# Exploring a minibinder's interface with a protein tyrosine phosphatase

The starting design was an 84-residue helical minibinder that rested its second and third helices against a protein tyrosine phosphatase from Heterotrichida, possibly one domain of a larger protein. Every structure and outcome here reflects how a predictive model saw the interface, and none came from an experiment.

Target sequence: MTSFLLAMNEIEPGLFLSGIIAANNRDLVMSKGINSIVSVISDATIGNKHPDINYYTIRIDDLPMENITVHIPGAIKFIHQEMTRGKRVLVHCAAGISRSSSIMVAYFMAKYNESFDEALARVRRGRPVAWPNQGFETQLRRLDINFLRSCLTNGLEISVRSS

Starting binder sequence: SEEIKEEQKEMLSELAKRIKAAKDQRKNNPDIGSDLLEDLKDVIKDVYKMLANNKFEDEELMKEIDEIIGEAYELAEEIMEEKQ

Here is the predicted structure of the unmutated complex.
């Protein structure tokens, strides 16, 4: 029987979503082959990192007035870069319902050129309880999908433009 | 101690009552699903807060906690599917 507290759901190959109990379970993290973790947590939960994991940490409370959009470009770029390098990525928050789901929704909006509703449905196929709080939903619906998609392109840029 | 275990059982009992209240409210008023979803999300958050602030070493209590959070997840999923 699968524990709900330890559920670490694979939303698509190599990309996982969970709460903090599963994310802090080293045996589970290692058994899923997780190489990288996006932690979306409050200040009160910062500090318990597995030593061989590449972390991207976002400090934000799960409150409708909190601004999650400022964190989205960096977070979805991290997820994309890690996965294109063949890494397996876990995105988590405390309960795995709102904050981590919001990041995952933004990632899928960019990756698949999907509306909020389409991306949330994709997340919920792997983790049915995924549900951004109302403020995060409003913020996600206002995002410019073309901007989000540009966060995932590696401008190999490299040619430096004077600016 | 047994005193700590009794306090933990009471905390679980109160969480279970909140889920039962949500089930009863849903039966009595099917149109309040959004409010019930927020209540259920709050129950789940309170479970995680309880786990962060307490040691639950008793295997039976941990099983009860998992059942409580599972009931909340399942009910929330049912409500979300009805809104589709």

On helix 2, the binder's Leu37 and Lys41 lay against the target's Trp131, Lys41 and Ile44 met its Ile97, and Lys45 formed a salt bridge with its Asp62. Tyr48 and Leu51 reached the surface around the target's Leu5 and Ile21. Helix 3 ran from Asp66, hydrogen-bonded near the target's N-terminus, past Ile69 and Tyr73 to Met80, beside the target's Arg124.

Each round made substitutions in the template, meaning the best binder so far, and was compared with it.

## Around the target's Phe4, Ile97 and Trp131

Round 1 combined Lys41→Asn/Tyr73→Phe and was predicted to weaken binding. Lys41 had leaned on the target's Ile97 and Trp131, and Tyr73 on its Phe4 and Val129, but the variant could not be placed reliably. Asparagine lacks lysine's long carbon chain and phenylalanine lacks tyrosine's hydroxyl, so either loss might have mattered. The template stayed.

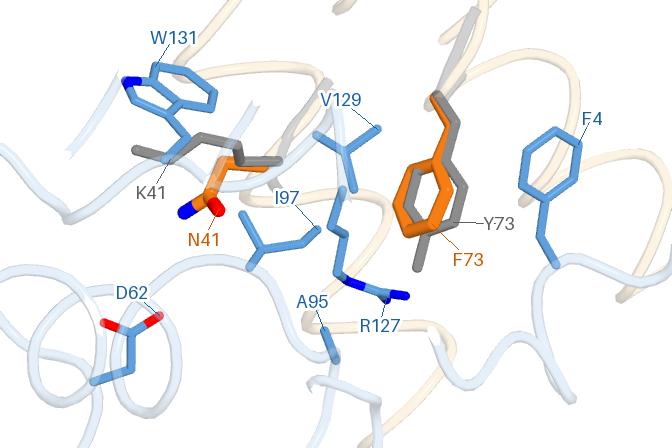
Lys41→Asn/Tyr73→Phe near the target's Phe4, Ile97, Val129 and Trp131, with old side chains in gray, new ones in orange and target residues in blue. The close-ups each come from a single predicted structure, whose polar contacts are dashed; the text goes by what most predictions agree on, which may be fewer bonds.

Gly70→Met, in round 2, was also predicted to weaken binding and was dropped. The glycine on helix 3 had only grazed the target's Phe4, whereas methionine pressed against it. However, the binder's Lys41 lost the target's Ile97, and its Glu77 lost Pro128. The added bulk may have nudged the binder away from contacts elsewhere.

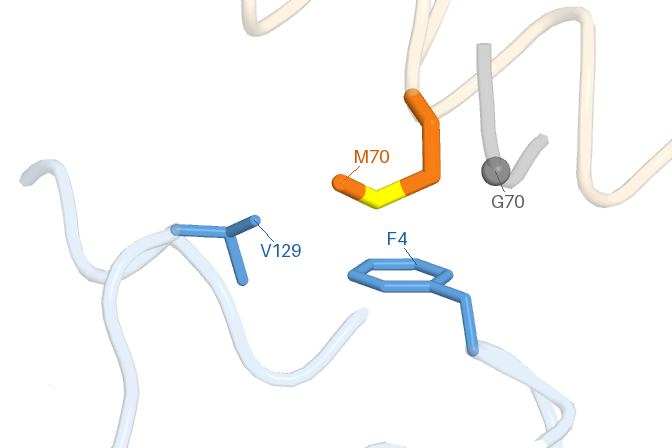
Gly70→Met beside the target's Phe4 and Val129.

In round 3, Ala76→Met was predicted to strengthen binding. Alanine had made no consistent contact from this part of helix 3, while methionine reached the target's Trp131. A flexible nonpolar chain suits a broad aromatic ring, and this contact apparently outweighed the loss of the one between the binder's Met80 and the target's Arg124. Met76 entered the template.

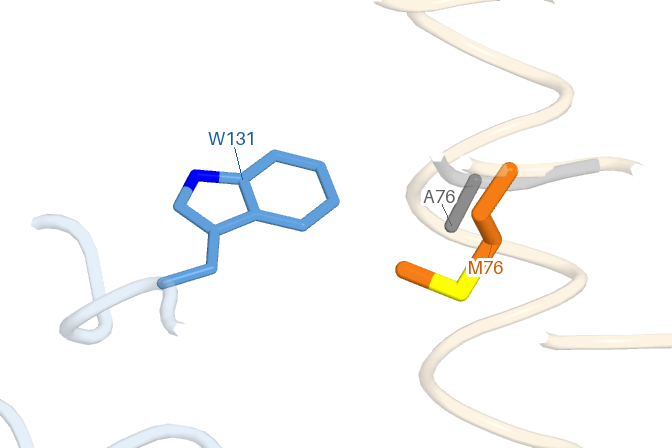
Ala76→Met with the target's Trp131.

Round 4, Leu37→Val/Glu77→Gln, left predicted binding about the same. Valine met the target's Trp131 as leucine had, and glutamine kept glutamate's contact with its Pro128. The binder's Met80 also reached Trp131. These contacts seemed to tolerate a shorter chain and a lost charge, at least together, but neither substitution was kept.

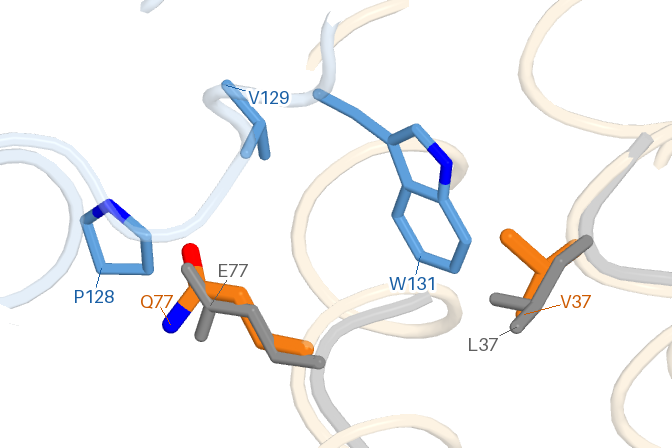
Leu37→Val/Glu77→Gln near the target's Pro128, Val129 and Trp131.

## Along helix 3

Round 5 introduced Ile69→Arg, which was predicted to weaken binding severely. Isoleucine had nestled against the target's Phe4 and Leu5; with arginine, no dependable arrangement of the complex emerged. A long, charged side chain was probably hard to accommodate against these oily residues. Ile69 remained.

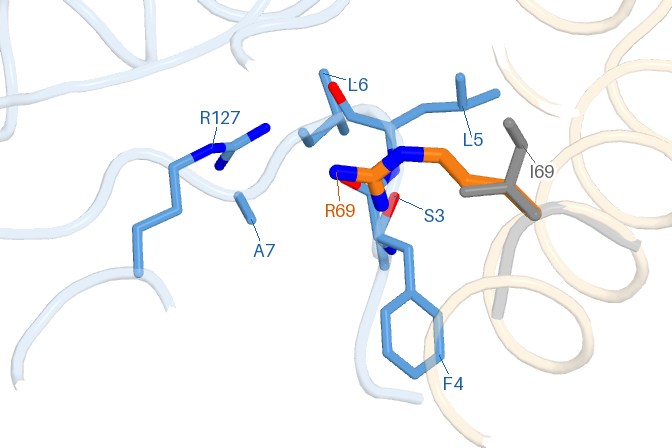
Ile69→Arg, laid onto the template's pose, near the target's Phe4 and Leu5.

Stronger binding was predicted for Met80→Leu in round 6. In the template, methionine had touched the target's Val129, whereas leucine met Arg124, Val129 and Trp131. Farther away, the binder's Tyr73 gained the target's Ile97, and its Lys45 added a close contact and a backbone hydrogen bond with Asp62. The branched, less flexible leucine may have seated this end of the helix more snugly. It joined Met76 in the template.

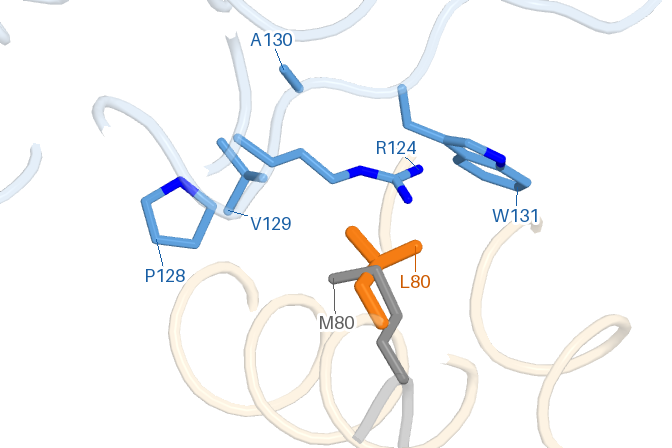
Met80→Leu among the target's Arg124, Val129 and Trp131.

Round 7 paired Asp66→Ser/Gly70→Ala, and binding was predicted to weaken sharply. Asp66 had hydrogen-bonded to the backbone of the target's Phe4 and Leu5, with Gly70 just brushing Phe4, but the variant's position was uncertain. Aspartate is a good acceptor for exposed backbone NH groups, a role the shorter, neutral serine may have filled poorly. Alanine could also have crowded Phe4. Both were discarded.

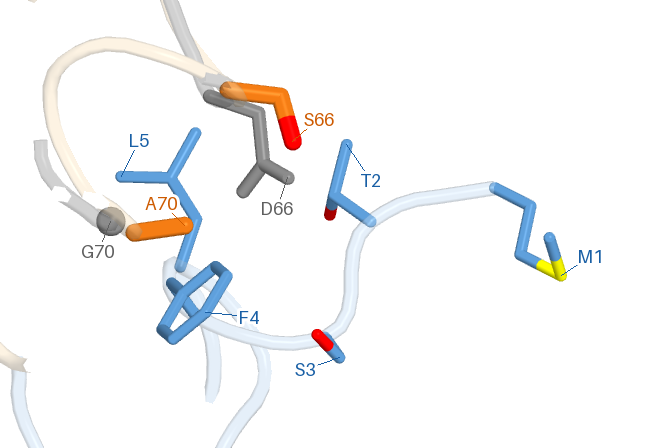
Asp66→Ser/Gly70→Ala, laid onto the template's pose, by the target's Ser3, Phe4 and Leu5.

## Across the face formed by helices 2 and 3

With Lys41→Gln, round 8 was predicted to weaken binding. Glutamine preserved lysine's contacts with the target's Ile97 and Trp131 and even added a hydrogen bond to the Trp131 backbone. Yet the binder's Met76 lost both of those residues, and its Lys45 lost the backbone hydrogen bond to the target's Asp62. The local gain seemed to come at the neighbors' expense, and lysine was retained.

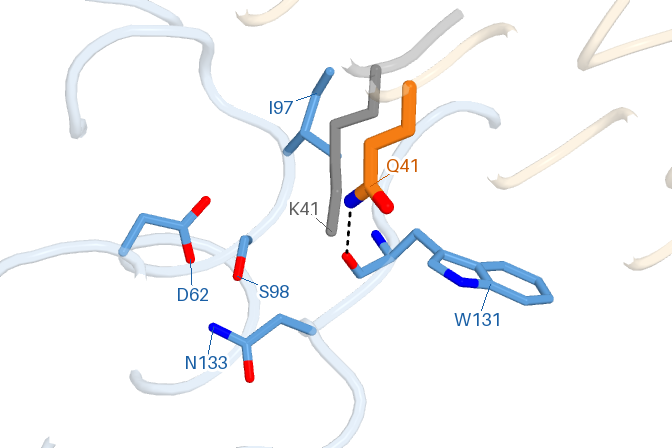
Lys41→Gln near the target's Asp62, Ile97 and Trp131.

Tyr48→Trp/Asp66→Leu followed in round 9 and was predicted to weaken binding greatly. Tyr48 had lain among the target's Leu5, Ile20, Ile21, Ala94 and Ala95, but the variant found no trustworthy placement. Tryptophan may have been too large there, and leucine could not reproduce Asp66's hydrogen bonds. Their effects could not be separated, and the template stood.

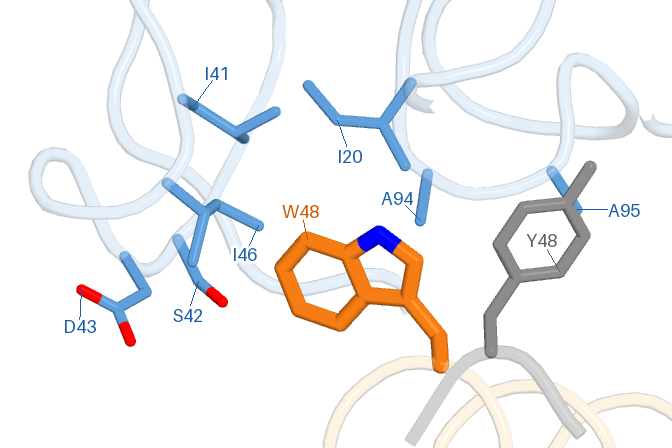
Tyr48→Trp, one substitution of the pair, near the target's Ile20, Ala94 and Ala95.

For Tyr73→Ile, in round 10, the prediction was much weaker binding. By this stage the tyrosine touched the target's Phe4, Ile97 and Val129 and hydrogen-bonded to the backbone of Ala95. Isoleucine kept Phe4 and Val129 but lost the rest, while the binder's Met76 slipped off Ile97 and its Leu80 off Val129. Nonpolar character alone appeared insufficient without tyrosine's reach and hydroxyl, so Tyr73 stayed.

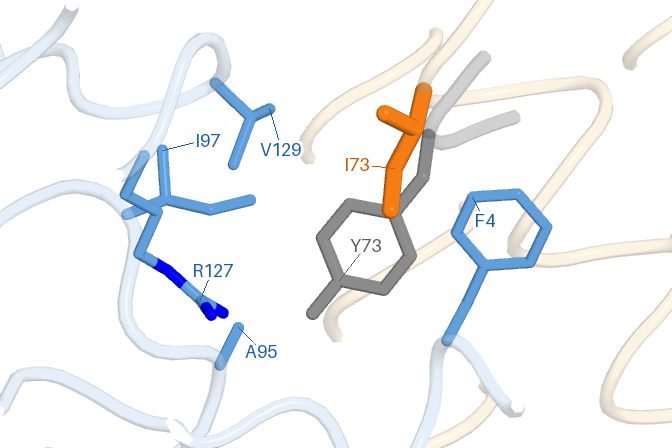
Tyr73→Ile among the target's Phe4, Ala95, Ile97 and Val129.

Round 11 tested Leu80→Arg, which was likewise predicted to weaken binding substantially. Arginine kept the target's Trp131 and hydrogen-bonded to its Pro128 backbone, but gave up Val129 and brought a positive charge close to Arg124. The binder's Tyr73 also lost its hydrogen bond to the target's Ala95. Charge repulsion and poorer nonpolar fit were plausible causes, and leucine was kept.

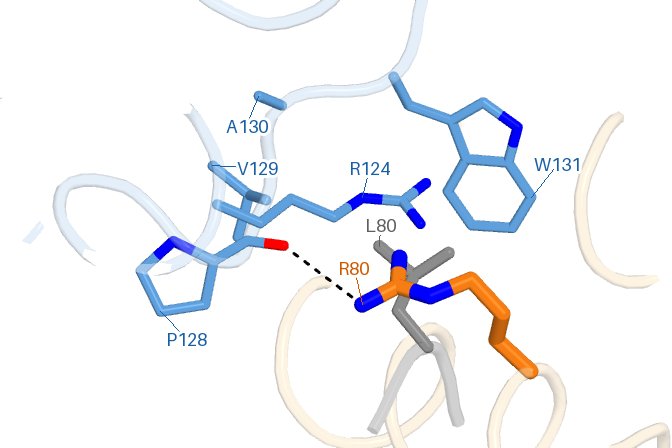
Leu80→Arg beside the target's Arg124, Pro128 and Trp131.

Weaker binding was predicted in round 12, for Leu51→Asn/Ile65→Thr. Leucine had touched the target's Leu5 and Ile21, whereas asparagine kept only Ile21. Threonine sat closer to Leu5 than isoleucine had, but the binder's Lys45 lost its backbone hydrogen bond to the target's Asp62. Polar side chains may have suited this oily patch less well, though neither was tested alone. The pair was set aside.

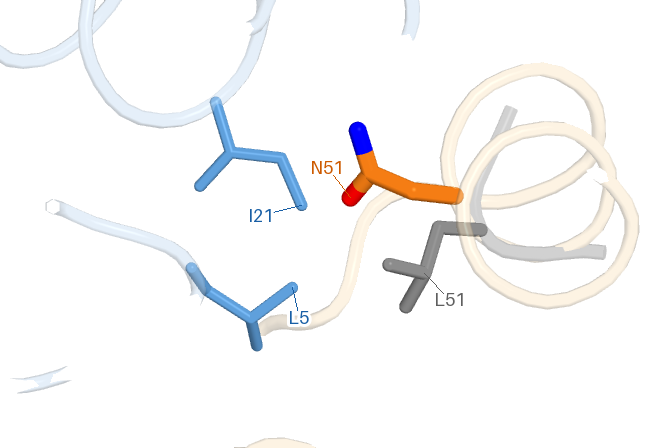
Leu51→Asn, one substitution of the pair, next to the target's Leu5 and Ile21.

Round 13, Leu37→Tyr/Asp66→Gln, was predicted to weaken binding by a wide margin and was not adopted. The model could not settle on a bound arrangement. Tyrosine added bulk where Leu37 had met the target's Trp131, and the longer, neutral glutamine may have missed Asp66's backbone partners. Every replacement of Asp66 had fared badly, which suggested a role for it, although each had come with another substitution.

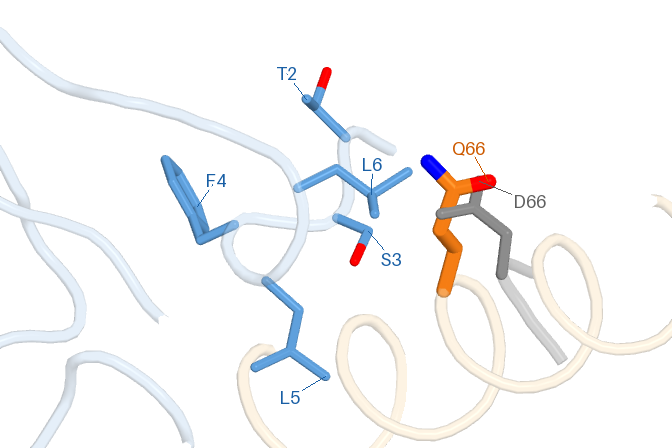
Asp66→Gln, one substitution of the pair, near the target's Ser3, Phe4 and Leu5.

## The binder's tail and the patch around the target's Leu5

In round 14, Gln84→Glu made little difference to predicted binding. Glutamine, at the binder's C-terminus, had hardly reached the target's Arg124, while glutamate formed a salt bridge with it. A charge pair on a mobile, water-exposed tail may simply have been worth little. The template was unchanged.

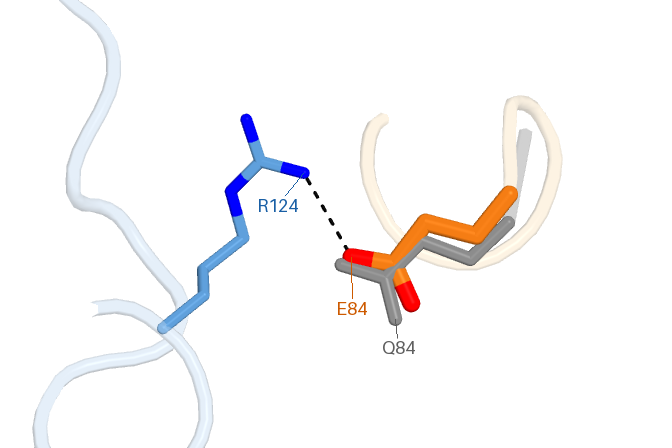
Gln84→Glu with the target's Arg124.

Round 15 brought Tyr48→Ser/Ile69→Ala and was predicted to strengthen binding. Serine traded tyrosine's broad contacts for a hydrogen bond to the backbone of the target's Ala94, and alanine still touched its Leu5. The binder's Ile44 gained the target's Ala95, Ala52 gained Ile20, and Lys41 formed a salt bridge with Asp62. In exchange, Lys41 left Trp131, Leu51 left Leu5, and Lys45 lost its backbone hydrogen bond. Smaller side chains may have let the helices settle closer, but neither substitution could be credited alone. Both were carried forward.

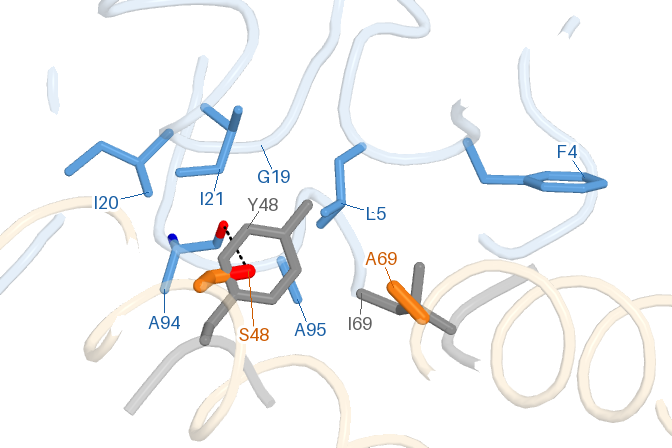
Tyr48→Ser/Ile69→Ala near the target's Leu5, Ile20, Ala94 and Ala95.

## The assembled interface

The best design overall carried Tyr48→Ser/Ile69→Ala/Ala76→Met/Met80→Leu. Its interface was modelled with confidence, and it was predicted to bind far more strongly than the starting design.

Final binder sequence: SEEIKEEQKEMLSELAKRIKAAKDQRKNNPDIGSDLLEDLKDVIKDVSKMLANNKFEDEELMKEIDEIAGEAYELMEEILEEKQ

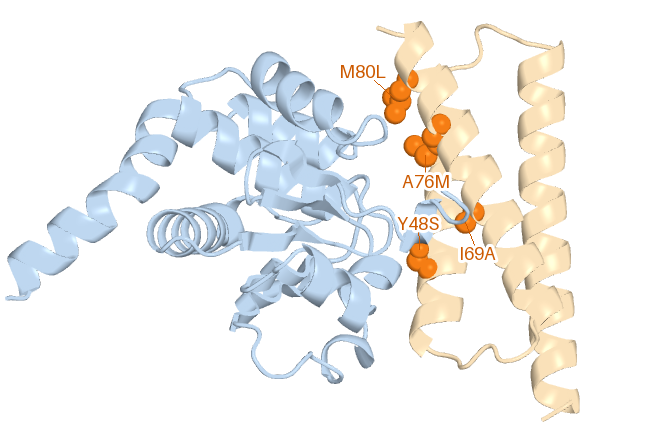
The final complex, with the target in pale blue, the binder in pale orange and side chains that differ from the start as orange spheres.

## What the target asks of a binder

The predictions favored nonpolar side chains along the target's Ile97, Val129 and Trp131: methionine at binder position 76, leucine at 80, and tyrosine at 73, which also hydrogen-bonded to the target's Ala95 backbone. Lysines at 41 and 45 complemented the target's Asp62. Aspartate at 66, hydrogen-bonded to the target's Ser3 in the final model, looked worth keeping, as did Leu51 against its Ile21, though the evidence for both came from paired substitutions. Small residues at 48 and 69, serine and alanine, were favored together.

The predictions argued against arginine at 69 or 80, methionine's bulk at 70, isoleucine at 73 and glutamine at 41. A salt bridge from the tail added little, and new contacts elsewhere did not reliably help when established ones were lost.